Client: The target is large ribosomal subunit protein uL30 from Thermotoga petrophila: MPKKLKIKLVKSPIGYSWDQKDTVKRLGLRKLNQIVVKDDLPQIRGMIRKVRHLVEVEEIEEGGSNA

The starting minibinder is: HNRYAGLSTGEIYRVAEEEDPELMEEAREFMAESLREARASGSLAAVERVMREMANDIREALERKERRMLRAMREGPNQ

Predicted structure:
């Protein structure tokens, strides 16, 4: 199973660039302290990098014994 | 010399509406769900907390904008 990324919005996107606000929205983060889980894909990592100052990221791994 | 740091919640809203109405609208939109939840709780204190949190976010955004403007002005020939 591919790794997952646990992404938490820890800082308000208010007042940041439109591109950063749009990226937060596209990640599915709609309110402060919301957590989403996404597949670990290059596209997702690129979005996280753009808003790295607004989010906390934890790599989580689904157990290999079940895959 | 941060002109926003000493402002109250109400003063921040007034300044933001006058100086950057788009920022104020962004804040309202982002906080709409939190405010709706606080109102549904029936707690005036919860609503007031959300309003203070929103004002704080606005203050920080105004401060960042001001610092960026001042930095851009100072990046002249002898920085």
């Amino acid at each position: 199973m591919p790794k997952k990324l646990k992404i938490k919005l820890v800082k308000s996107p208010i007042g940041y660039s439109w591109d950063q606000k749009d990226t937060v929205k596209r990640l599915g983060l709609r309110k402060l302290n919301q957590i989403v889980v996404k597949d670990d894909l290059p596209q997702i990592r690129g979005m996280i990098r753009k808003v790295r100052h607004l989010v906390e990221v934890e790599e989580i791994e689904e157990g290999g014994s079940n895959a | 010399h941060n002109r926003y740091a000493g402002l109250s919640t109400g003063e921040i809203y007034r300044v933001a509406e006058e100086e950057d109405p788009e920022l104020m609208e962004e804040a309202r939109e982002f906080m709409a769900e939190s405010l709706r939840e606080a109102r549904a709780s029936g707690s005036l204190a919860a609503v007031e907390r959300v309003m203070r949190e929103m004002a704080n976010d606005i203050r920080e955004a105004l401060e960042r904008k001001e610092r960026r403007m001042l930095r851009a002005m100072r990046e002249g020939p002898n920085q």

Consultant: All structures and binding effects discussed here are computed predictions, not measurements.

Client: Would ordering E26W, F30W and R64F together give me a better binder?

Consultant: No, a worse one is predicted. In the starting binder, Glu26 on helix 2 pairs with target Lys21, Phe30 nestles against a patch including target Pro13 and Ile14, and Arg64 on helix 3 hydrogen-bonds to target Ile14 and Tyr16. The mutant has no reliable placement, so I cannot divide the blame.

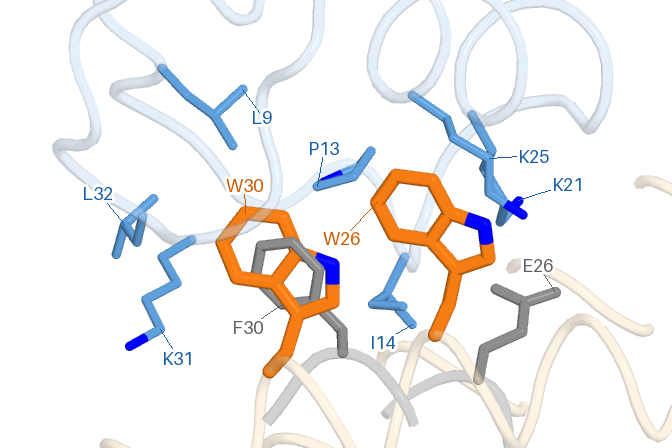
F30W and E26W near target Pro13, Ile14 and Lys21, with old side chains gray, new ones orange and target residues blue. Here and below, any dashes link polar atoms that lie close in one sampled model; only those that persist from model to model count as bonds in the text.

Client: How would E26D change the interaction?

Consultant: It likely wouldn't change predicted binding. The shorter aspartate loses a hydrogen bond to the target's Gly15 backbone but keeps the Lys21 salt bridge, which may be enough. The starting design remains the incumbent.

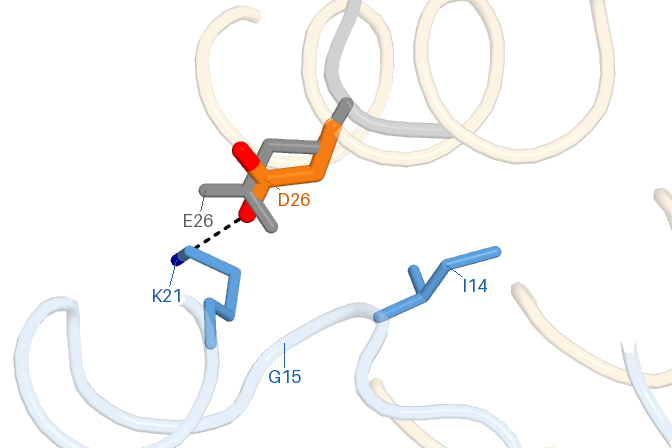
E26D beside target Ile14, Gly15 and Lys21.

Client: Does binding get worse or better with F30Q and A40E?

Consultant: Worse, the predictions say. Polar glutamine replaces the ring lying against target Leu9, Pro13 and Ile14, while binder Ala40 has no lasting contact to lose. Lost hydrophobic packing is a plausible cause, but the mutant's position is too uncertain to tell.

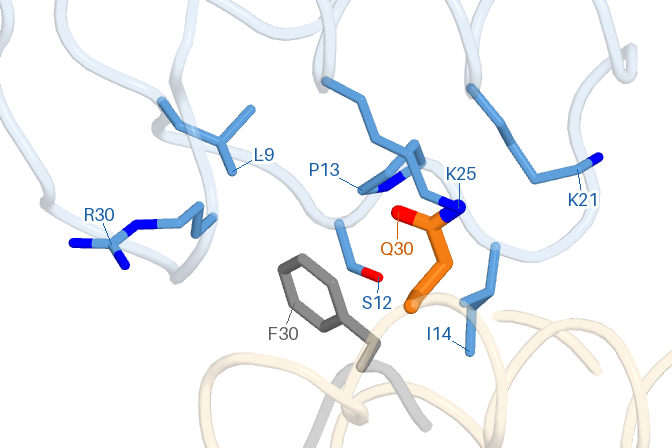
F30Q near target Leu9, Pro13 and Ile14.

Client: Describe the change in predicted affinity from A27F, F30V and R64V.

Consultant: Predicted affinity falls. Binder Ala27, which touches target Ile14, becomes much bulkier, position 30 shrinks, and position 64 loses its hydrogen-bonding side chain. Any of these could hurt, and no trustworthy complex emerges to say which.

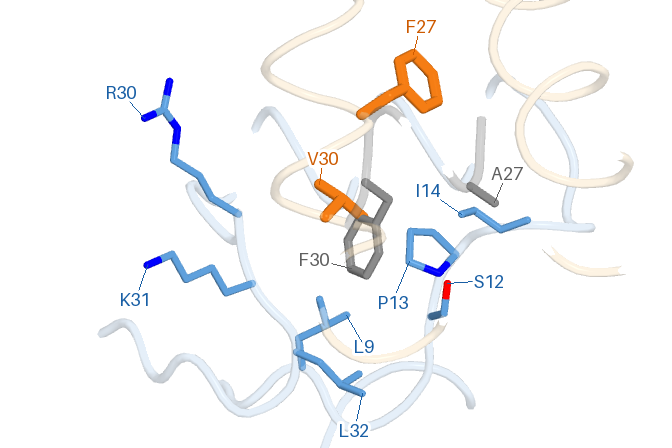
F30V and A27F near target Pro13, Ile14 and Lys31.

Client: Would ordering L23S improve on what I have?

Consultant: No, it is expected to bind worse. Binder Leu23, on helix 2, rests against target Ile14, and with serine the binder no longer docks convincingly. A small polar side chain probably cannot cover that greasy surface.

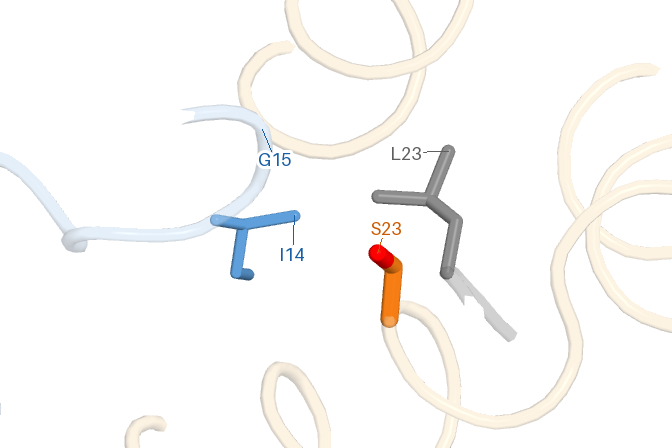
L23S beside target Ile14 and Gly15.

Client: How would E37I with R64K affect the interaction?

Consultant: It would weaken, as modelled. Isoleucine cannot keep binder Glu37's salt bridge to target Lys31, and lysine has Arg64's charge but not its branched hydrogen-bonding head. Either may matter, as the new contacts are uncertain.

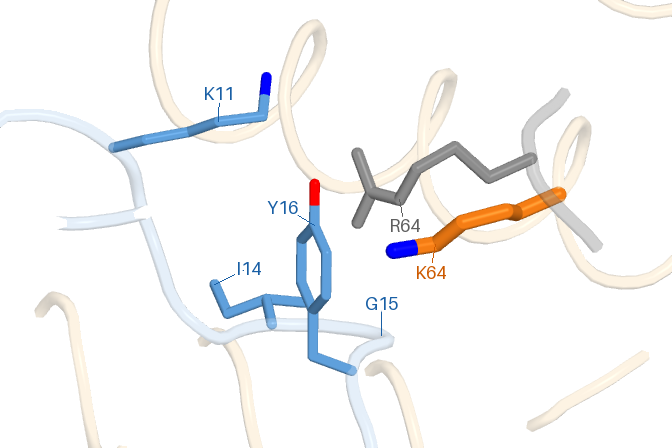
R64K near target Lys11, Ile14 and Tyr16.

Client: Is binding worse or better with D20F, E26D and R39V?

Consultant: Most likely neither, by prediction. Binder positions 20, in a loop, and 39, on helix 2, stay off the target. Asp26 keeps the links to target Lys21 and, this time, Gly15. A new salt bridge from binder Glu29 to target Lys25 brings no evident benefit, so the starting design stays.

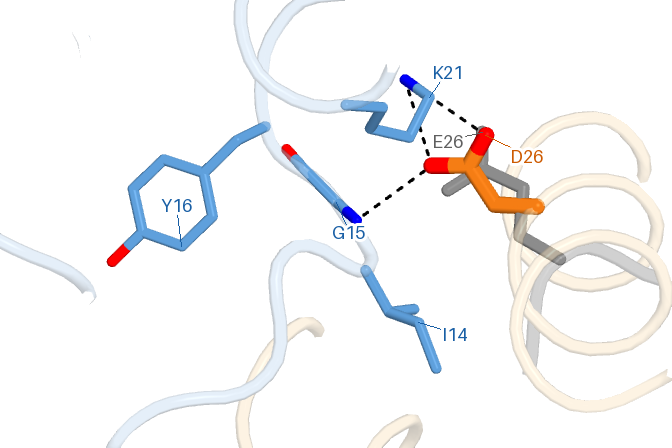
E26D near target Gly15, Tyr16 and Lys21.

Client: What happens to predicted affinity with Y13F?

Consultant: It rises slightly. This helix 1 position loses a hydroxyl and makes no steady target contact either way. Binder Arg64 no longer sits close to the like-charged target Lys11, but the contacts offer no direct explanation. Y13F is carried forward.

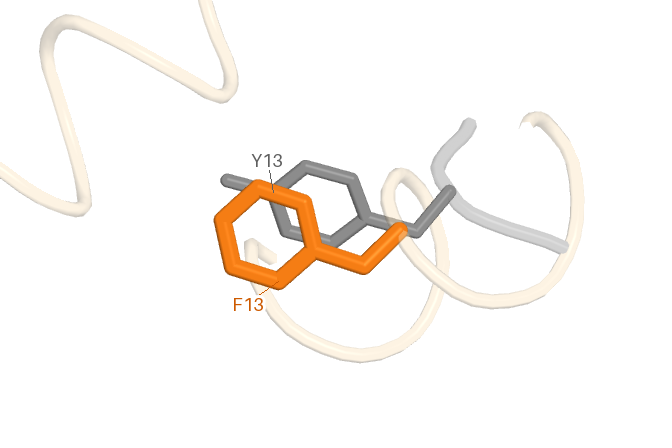
Y13F, with no target residue close enough to draw.

Client: Would ordering M31F with E53M give me a better binder?

Consultant: Yes, a better one is predicted. Binder Met31 on helix 2 and Glu53 on helix 3 have no stable target contacts, whereas both replacements pack against target Leu32, and Phe31 also reaches target Ser12. Binder Asp57 gains a hydrogen bond to that serine's backbone. Wider hydrophobic coverage may explain the gain, and both mutations join the incumbent.

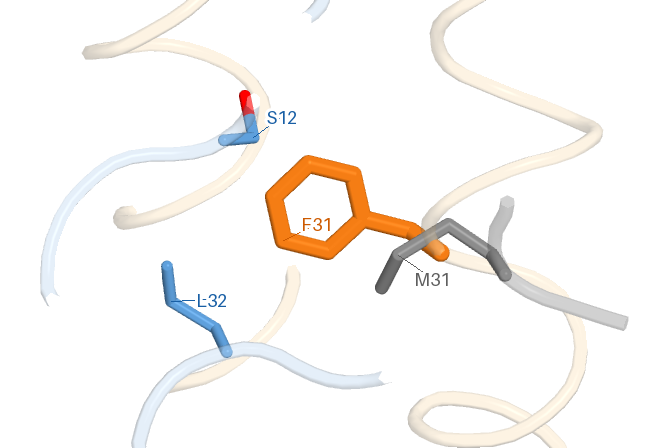
M31F beside target Ser12 and Leu32.

Client: How would the reversion M53E change the interaction?

Consultant: Predicted binding likely wouldn't change. Glutamate also leans on target Leu32, although a few contacts elsewhere drop away. This points to Phe31 as the main contributor in the previous step. The incumbent keeps Met53.

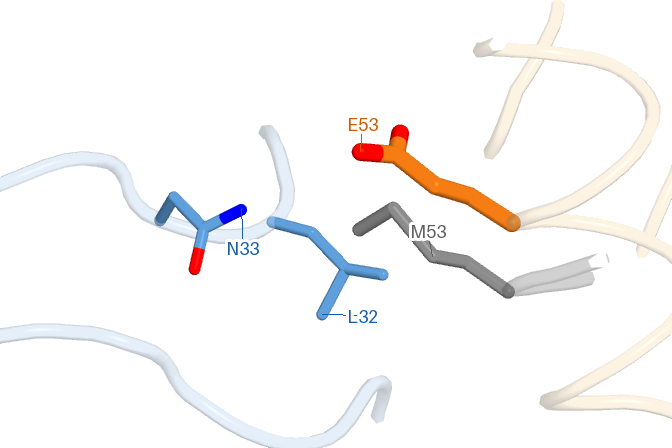
M53E beside target Leu32 and Asn33.

Client: Does S34Y make binding worse or better?

Consultant: Worse, according to the predictions. Binder Ser34 on helix 2 only grazes target Lys31, while tyrosine packs against it and hydrogen-bonds to the target's Leu32 backbone. But binder Phe30 loses touch with target Leu9 and Arg30, so the added bulk may disturb more valuable packing.

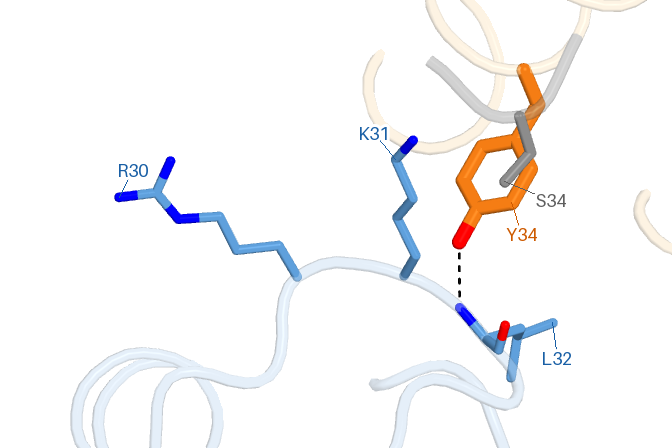
S34Y near target Arg30, Lys31 and Leu32.

Client: Describe the change in predicted affinity from T9P, D57E and K65R.

Consultant: Predicted affinity rises sharply. On helix 3, Glu57 keeps aspartate's hydrogen bonds to the backbone and side chain of target Ser12 and, one carbon longer, touches target Leu32 instead of Ile14. Binder Phe31 shifts from target Ser12 to Ile14. Binder positions 9 and 65 stay off the interface, making Glu57 the likeliest cause, though this step doesn't isolate it. All three enter the incumbent.

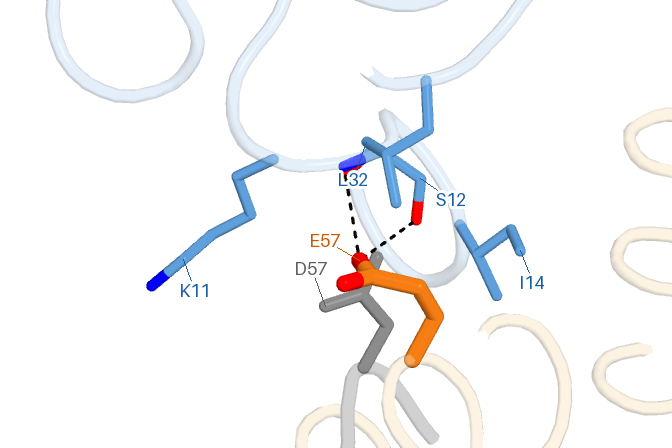
D57E near target Ser12, Ile14 and Leu32.

Client: Would ordering E26D, E33D and E57D improve on that?

Consultant: No, predicted binding is far worse. All three acids shorten. Asp26 still pairs with target Lys21, but Asp33 loses the salt bridges to target Arg30 and Lys31, and Asp57 loses target Leu32 and the Ser12 backbone bond. Since E26D is tolerated in earlier steps, suspicion falls on the other two.

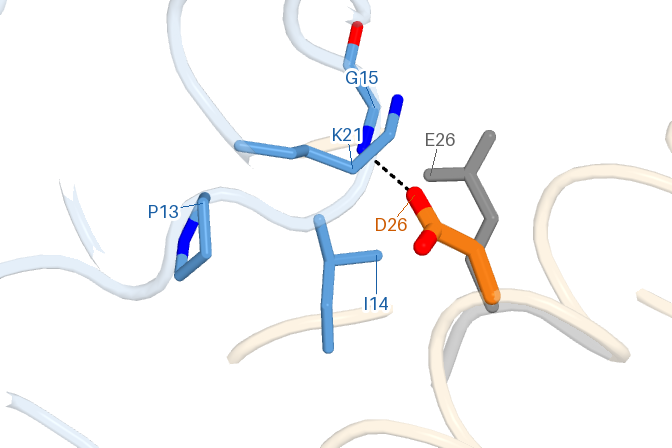
E26D near target Ile14, Gly15 and Lys21.

Client: How would F30Q with R64L change the interaction?

Consultant: It is predicted to weaken greatly. Of Phe30's broad patch on the target, glutamine retains only Pro13 and Ile14. Leu64 still touches target Tyr16 but cannot make arginine's hydrogen bonds. Both losses plausibly contribute.

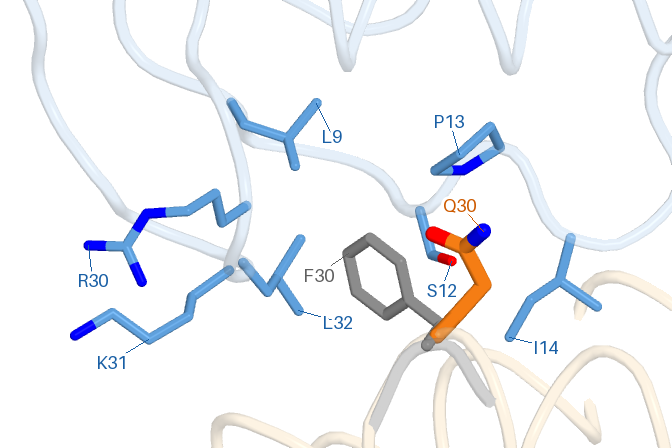
F30Q near target Leu9, Pro13, Ile14 and Lys31.

Client: Is binding worse or better with E57Q?

Consultant: Worse, as computed. Glutamine keeps both hydrogen bonds to target Ser12 and the Leu32 contact. Elsewhere, binder Glu33 loses its salt bridges and Arg64 its bond to the target's Ile14 backbone. The negative charge may help seat the binder on this positively charged surface.

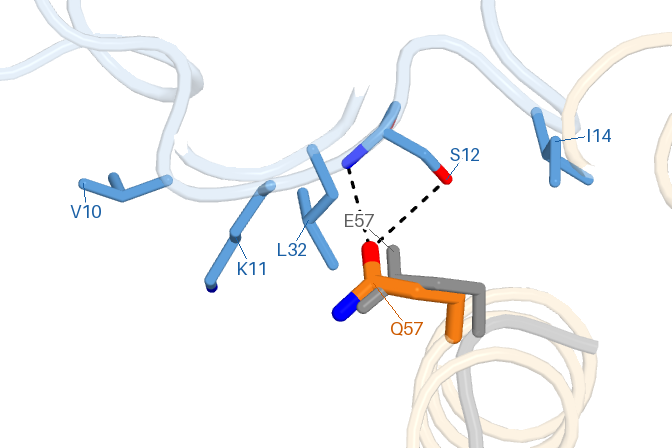
E57Q beside target Lys11, Ser12 and Leu32.

Client: What do F30Y and R64F do to predicted affinity?

Consultant: It falls steeply. Tyr30 keeps most of the ring's packing and adds a hydrogen bond to the target's Leu32 backbone, but loses target Leu9. Phe64 merely brushes target Gly15, giving up the bonds to Ile14 and Tyr16. That looks like the larger loss, though the two aren't separated.

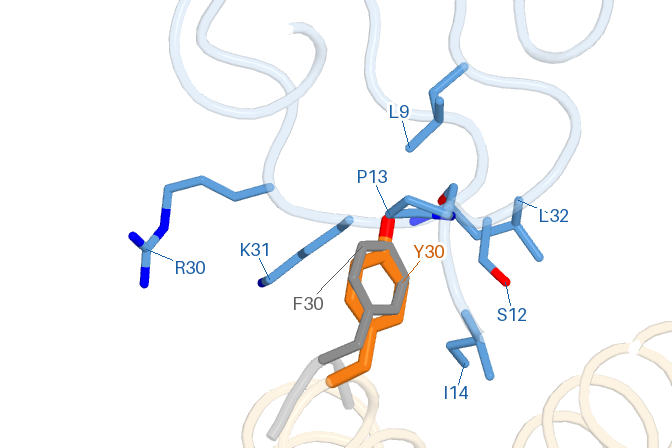
F30Y near target Leu9, Ile14 and Leu32.

Client: Would ordering E33N give me a better binder?

Consultant: No, an equivalent one is expected. Asparagine gives up the salt bridges to target Arg30 and Lys31, so these seem dispensable, perhaps because water competes for exposed charges. That also makes E57D the stronger suspect among the three shortened acids. Glu33 stays.

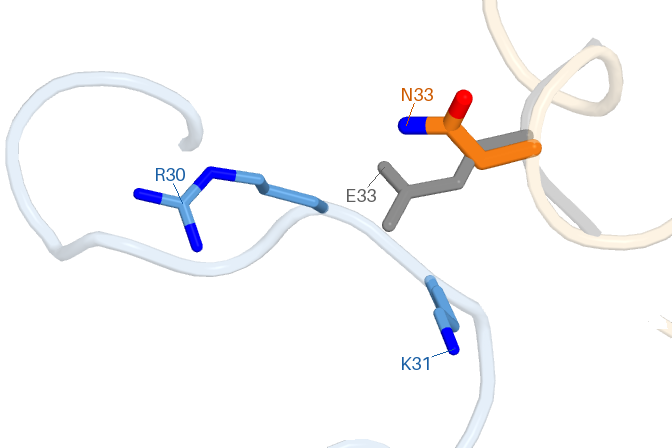
E33N near target Arg30 and Lys31.

Client: How would E57Q with R64F affect the interaction?

Consultant: The modelled interaction weakens greatly. Gln57 still bonds to target Ser12, but Phe64 holds none of arginine's contacts, and binder Leu23 comes off target Ile14. E57Q alone costs less, which suggests that Arg64 matters in its own right.

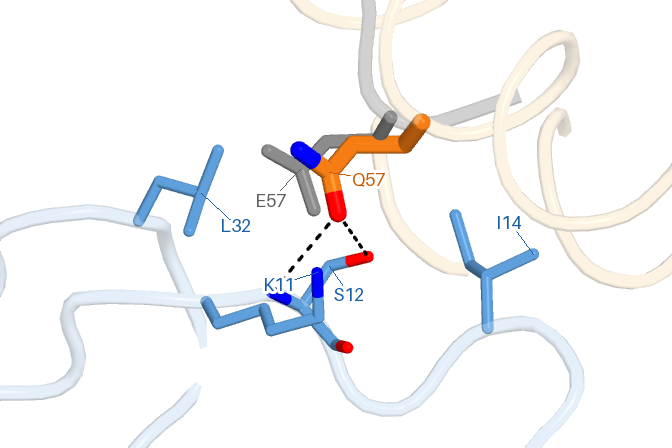
E57Q near target Lys11, Ser12 and Ile14.

Client: Does binding get worse or better with L35F?

Consultant: Most likely neither, in the predictions. Neither side chain at this helix 2 position engages the target steadily. Contacts with target Lys11 and Lys31 reshuffle to no clear effect, and the incumbent stands.

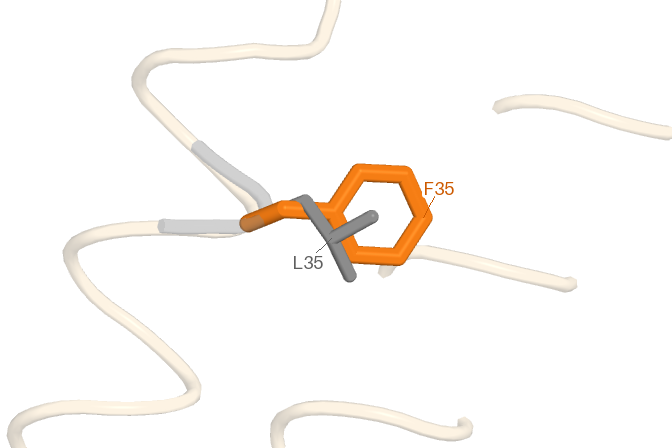
L35F, with no target residue near enough to show.

Client: Which design comes out best overall?

Consultant: The one carrying T9P, Y13F, M31F, E53M, D57E and K65R. It has a confidently modelled interface and is predicted to bind far better than the start: HNRYAGLSPGEIFRVAEEEDPELMEEAREFFAESLREARASGSLAAVERVMRMMANEIREALERRERRMLRAMREGPNQ

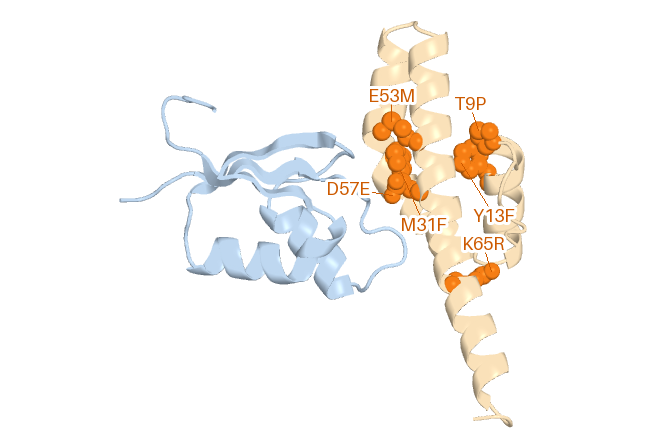
The final complex, with the target pale blue, the binder pale orange and side chains that differ from the start as orange spheres.

Client: What does this target want from a binder?

Consultant: The predictions favor hydrophobic cover over the target's Pro13, Ile14 and Leu32, bordered by hydrogen bonds to its loop backbone. On binder helix 2, that means Leu23 and Phe31 against target Ile14, with Phe30 spanning the wider patch. On helix 3, they favor a long acid, Glu57, reaching target Ser12 and Leu32, and Arg64 bonding to target Ile14 and Tyr16. The evidence for Phe30 and Arg64 comes only from combined mutations, but every step replacing either fares worse.

The binder's rim is more forgiving. Either acid at 26 pairs with target Lys21, position 33 accepts asparagine, and 53 takes methionine or glutamate. Binder Glu37 pairs with target Lys31, though its own worth is unresolved. The predictions argue against a small polar residue at 23, a bulky ring at 34, shortening or neutralizing Glu57, and trading Arg64 for a hydrophobic side chain.